# Editing a minibinder against pyruvate synthase

The target is pyruvate synthase from the TACK group, possibly a single domain of it.

Target sequence: MPMIEIRFHGRGGQGMVTAAQVLAAAAIIEGKYAQAFPEFGPERRGAPVKSYLRISDKPIYTREPILRPDVIVVADQSLFRAENPLEGSKVSTILVVNGAYKAPLKTYYVDATSLSMKILGRPVVNTAMIGAVVRATDLVTLRSVAEALKKFFTGRLYDLNIKLVETAYQETVEL

Starting binder: MKLTAEVDAKVEGDYVVIRVVYRKGDREVVFDQRARKENFRAEINDDGELVYYLENDFGDELSYVVDRNPQ

All structures and outcomes here are computed, and none is measured in the laboratory.

## Round 1: F58->H

Problem: Does F58->H, in a binder loop, make the modelled complex less stable?

Solution: Yes, predicted stability falls. F58 rests against target V17, P38 and V49 and forms a backbone hydrogen bond with target G13. Histidine keeps the side-chain contacts but loses that bond. Its smaller, more polar ring probably suits this nonpolar patch less well. The starting design remains the reference, the best so far.

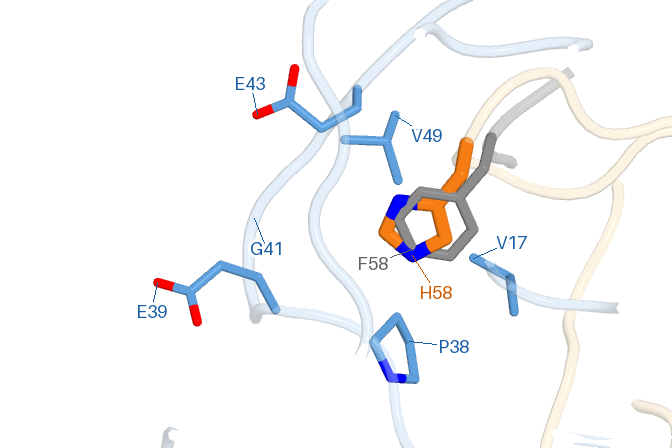
F58->H beside target V17, P38 and V49, with the old side chain gray, the new one orange and target residues blue. Here and below, any dashes link polar atoms that lie close in one sampled model; the text counts only contacts that most of the models share.

## Round 2: D60->E

Problem: Would D60->E, in the binder's sixth strand, count as affinity maturation?

Solution: Yes, predicted affinity improves. D60 hydrogen-bonds to the backbone of target G13 and G15, whereas E60 lies against target G13 and V17. The longer side chain may carry its negative charge closer to the start of the target helix, though these contacts alone do not explain the gain. E60 joins the reference.

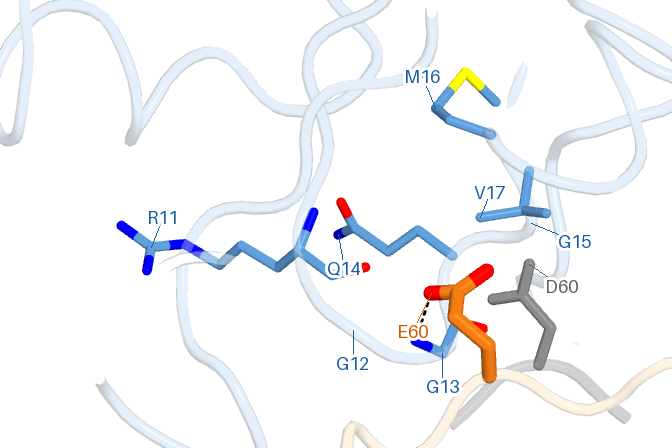
D60->E beside target G13, G15, M16 and V17.

## Round 3: E60->Q

Problem: Does the E60->Q variant retain less affinity than the reference?

Solution: Yes, it is predicted to retain far less. Where glutamate sits against target G13 and V17, glutamine only grazes them and G15. The two side chains are similar in size, which suggests that the negative charge matters. E60 stays.

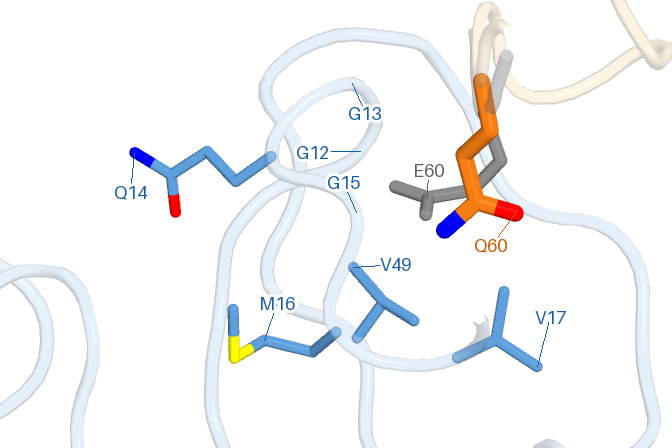
E60->Q beside target G13, G15 and V17.

## Round 4: Y64->W

Problem: Does Y64->W, in the binder's sixth strand, raise, lower or preserve binding?

Solution: It lowers predicted binding sharply. Y64 hydrogen-bonds to target Q21 and leans on target F152, while tryptophan makes little contact with either. The larger ring lacks the hydroxyl and presumably cannot serve both partners. Y64 stays.

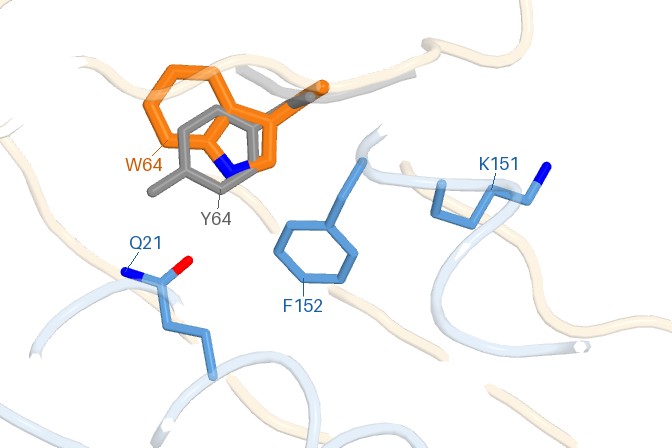
Y64->W beside target Q21, K151 and F152.

## Round 5: K24->Y

Problem: In which direction does K24->Y, in the binder's second strand, shift affinity?

Solution: Upward; predicted affinity rises. K24 touches target I29 and hydrogen-bonds to its backbone. Tyrosine gives up that bond but covers both I28 and I29, and an aromatic ring plausibly suits these nonpolar helix residues better. Nearby, binder Y22 gains a hydrogen bond to target Q21, and binder F31 reaches target V17. Y24 joins E60 in the reference.

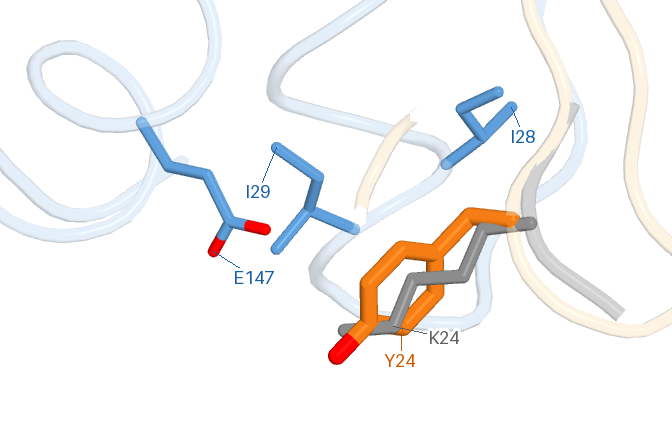
K24->Y beside target I28, I29 and E147.

## Round 6: L62->R

Problem: Does L62->R, in the binder's sixth strand, make it less effective at binding?

Solution: Yes, much less effective in the prediction. L62 only brushes target T18 and Q21, and arginine hydrogen-bonds to both. However, binder Y22 loses its bond to Q21, and binder F31 leaves target V17. Fitting a long, charged side chain here may cost more than its new bonds repay. L62 stays.

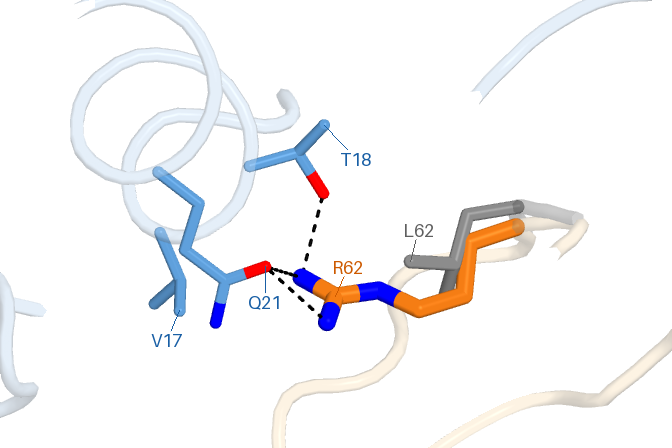
L62->R beside target V17, T18 and Q21.

## Round 7: E60->K

Problem: Does E60->K destabilize the association?

Solution: Yes, the modelled complex is far less stable. In the current reference, E60 hydrogen-bonds to the backbone of target G15, M16, V17 and T18, and to the T18 side chain. Lysine loses all of this and merely skims target R122. The start of a helix exposes backbone NH groups, which likely welcome a carboxylate and disfavor a positive charge. E60 stays.

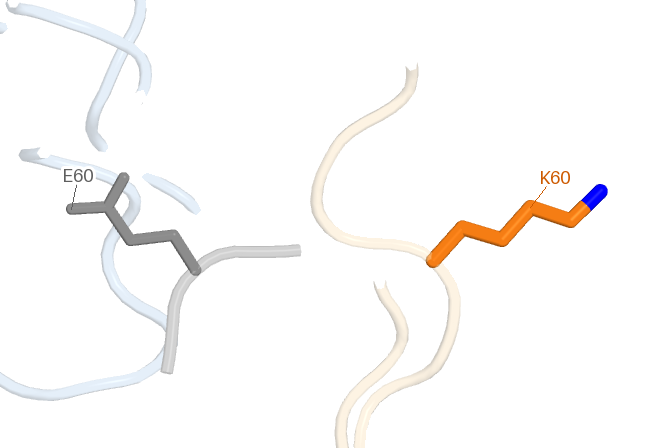
E60->K, with the old binder laid onto the new pose and no target residue near enough to draw.

## Round 8: R27->E

Problem: Would R27->E, in the binder's third strand, mature affinity?

Solution: No, it erodes predicted affinity severely. R27 lies along target I28, G31 and Y33, hydrogen-bonding to Y33 and the G31 backbone. Glutamate keeps only the contacts with I28 and Y33, without those bonds. A negative charge may be unwelcome beside the G31 backbone carbonyl. R27 stays.

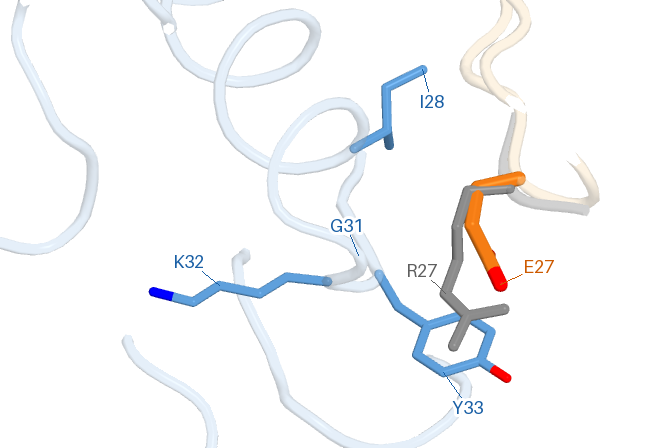
R27->E beside target I28, G31, K32 and Y33.

## Round 9: F58->H

Problem: With E60 and Y24 in place, does the F58->H variant hold less affinity than the reference?

Solution: Yes, it is again predicted to hold less. This time histidine keeps the backbone bond to target G13, stays against target V17, P38 and V49, and adds target E43. Losing the G13 bond therefore cannot explain both results, and the ring's greater polarity is the likelier cause. F58 stays.

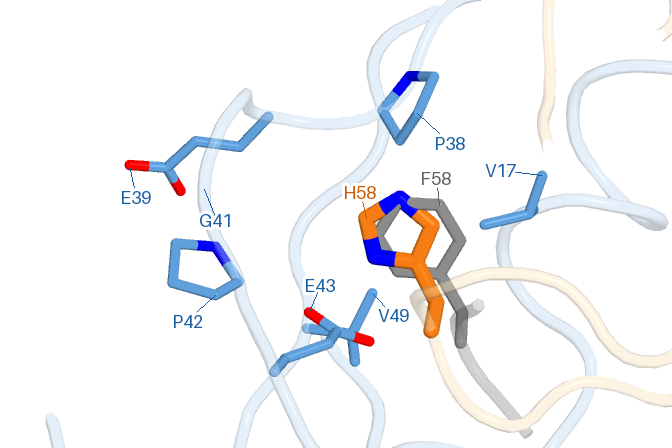
F58->H beside target V17, P38, E43 and V49.

## Round 10: E60->L

Problem: Does E60->L strengthen, weaken or preserve binding?

Solution: It greatly weakens predicted binding. Leucine still touches target G13 and G15 but cannot accept the hydrogen bonds that glutamate takes from target G15 through T18. Together with the glutamine and lysine results, this suggests that the site needs an acid. E60 stays.

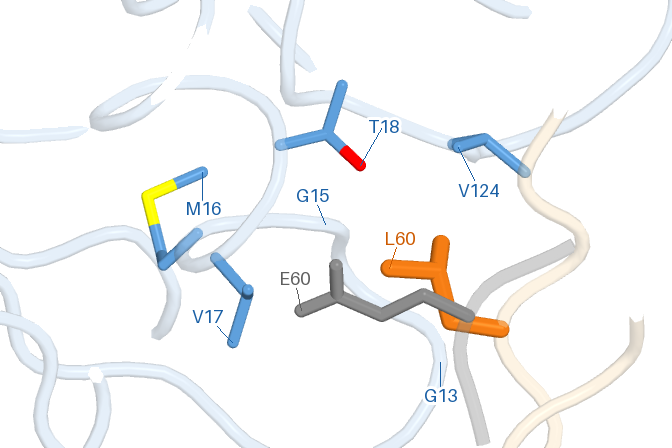
E60->L beside target G13, G15, M16, V17 and T18.

## Round 11: G59->V

Problem: Which way does G59->V, in the binder's sixth strand, move affinity?

Solution: Downward; predicted affinity drops steeply. G59 makes only light contact with target G13 and R45, and valine makes no steady contact at all. The binder shifts position, and its F58 loses target G13, V17 and P38. Glycine probably allows a backbone shape or close approach that branched valine cannot. G59 stays.

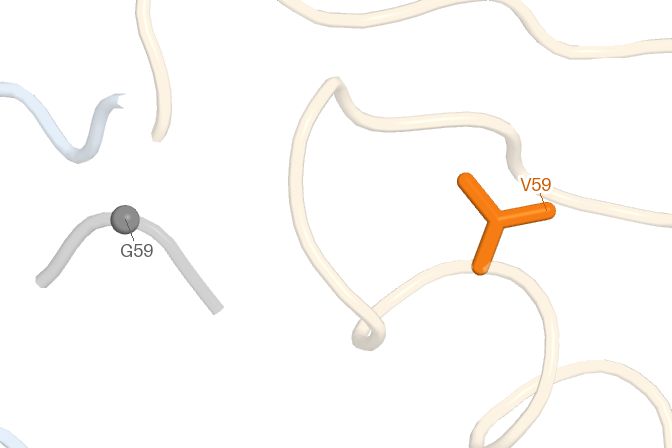
G59->V, with the old binder laid onto the new pose and no target residue near enough to draw.

## Round 12: R27->L

Problem: Does R27->L render the binder less effective?

Solution: No, it is predicted to bind about equally well. Leucine gives up arginine's hydrogen bonds but keeps contact with target I28, G31 and Y33 and adds K32. Covering this surface seems to be enough, which points to charge as glutamate's problem in round 8. With no clear gain, R27 stays.

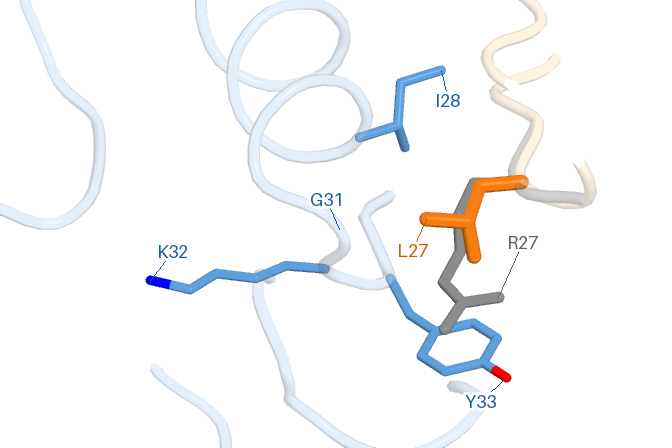
R27->L beside target I28, G31, K32 and Y33.

## Round 13: S63->D

Problem: Does S63->D, in the binder's sixth strand, make the complex less stable?

Solution: Yes, predicted stability falls a long way. S63 hydrogen-bonds to the backbone of target F152, while aspartate hardly meets F152 or K151. Binder V29 also loses target I28 and A34. A larger, charged group may fit poorly so near the target backbone. S63 stays.

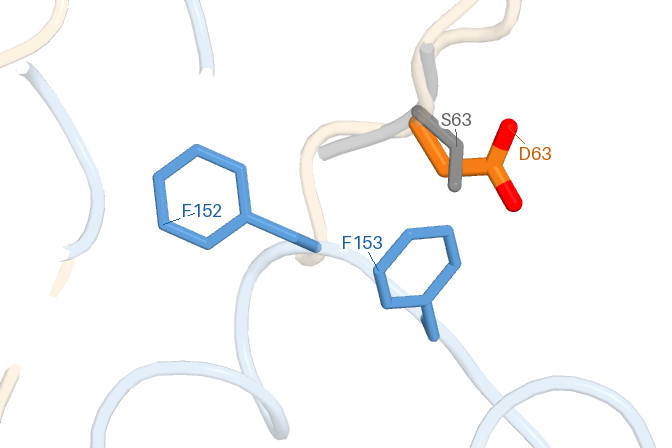
S63->D beside target F152 and F153.

## Round 14: N56->R

Problem: Is N56->R, in the binder's fifth strand, an affinity-maturing edit?

Solution: No, predicted affinity suffers badly. N56 sits at the fringe of target V17 and T18. Arginine reaches target P38 and forms a salt bridge with target E43, but binder F31 loses V17 and P38. The long side chain may displace packing worth more than the salt bridge. N56 stays.

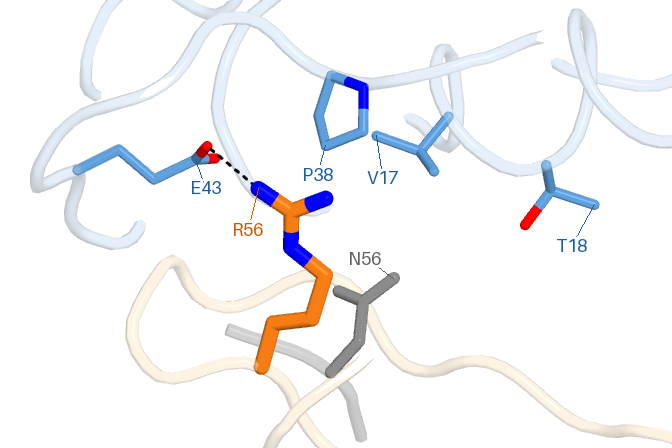
N56->R beside target V17, T18, P38 and E43.

## Round 15: R27->K

Problem: Does the R27->K variant keep less affinity than the reference?

Solution: No, predicted affinity is about the same. Like leucine, lysine lies along target I28, G31, K32 and Y33 without arginine's hydrogen bonds. Its hydrocarbon stem apparently covers the surface well enough. R27 stays.

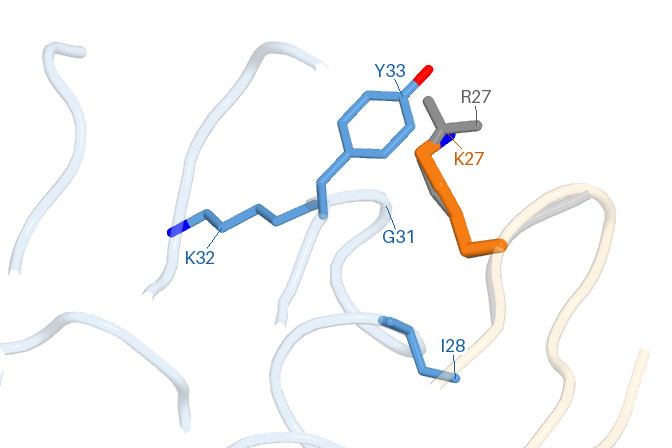
R27->K beside target I28, G31, K32 and Y33.

## Round 16: S63->A

Problem: Does S63->A raise, lower or preserve binding?

Solution: It roughly preserves predicted binding. Alanine loses serine's hydrogen bond to the target F152 backbone and makes only faint contact with target K151 and F152. That bond thus seems dispensable, and aspartate's penalty more likely comes from its charge or size. S63 stays.

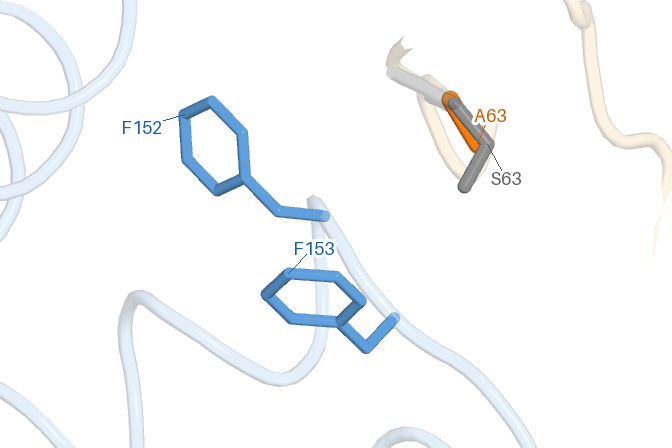
S63->A beside target F152 and F153.

## The final design

The best design is the round 5 reference, carrying D60->E/K24->Y. It is predicted to bind far better than the starting binder, with a confidently modelled interface.

Final binder: MKLTAEVDAKVEGDYVVIRVVYRYGDREVVFDQRARKENFRAEINDDGELVYYLENDFGEELSYVVDRNPQ

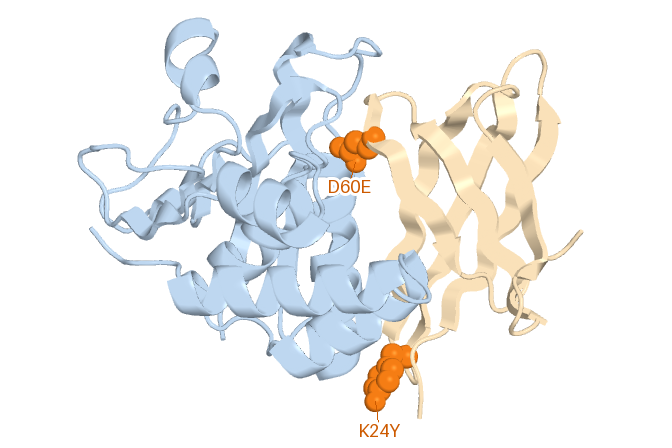
The final complex, with the target pale blue, the binder pale orange and the edited side chains E60 and Y24 as orange spheres.

## What this target wants

The predictions favor an acid at binder position 60, with glutamate ahead of aspartate, facing the helix start at target G15 through T18. Beside it, they favor glycine at 59 and phenylalanine at 58, whose ring covers target V17, P38 and V49. Tyrosine suits binder position 24, over target I28 and I29, and position 64, between target Q21 and F152.

Binder position 27 accepts arginine, lysine or leucine, and position 63 accepts small, neutral serine or alanine. Binder L3, Y22, V29, F31 and V65 add packing, and binder E55, E61 and D67 form salt bridges with target R45, R122 and K151, respectively, though no round edits these positions.

The predictions disfavor neutral or positive side chains at binder position 60, acids at 27 or 63, histidine at 58, valine at 59 and tryptophan at 64. They also disfavor arginine at 56 or 62, where new polar contacts come with the loss of existing packing.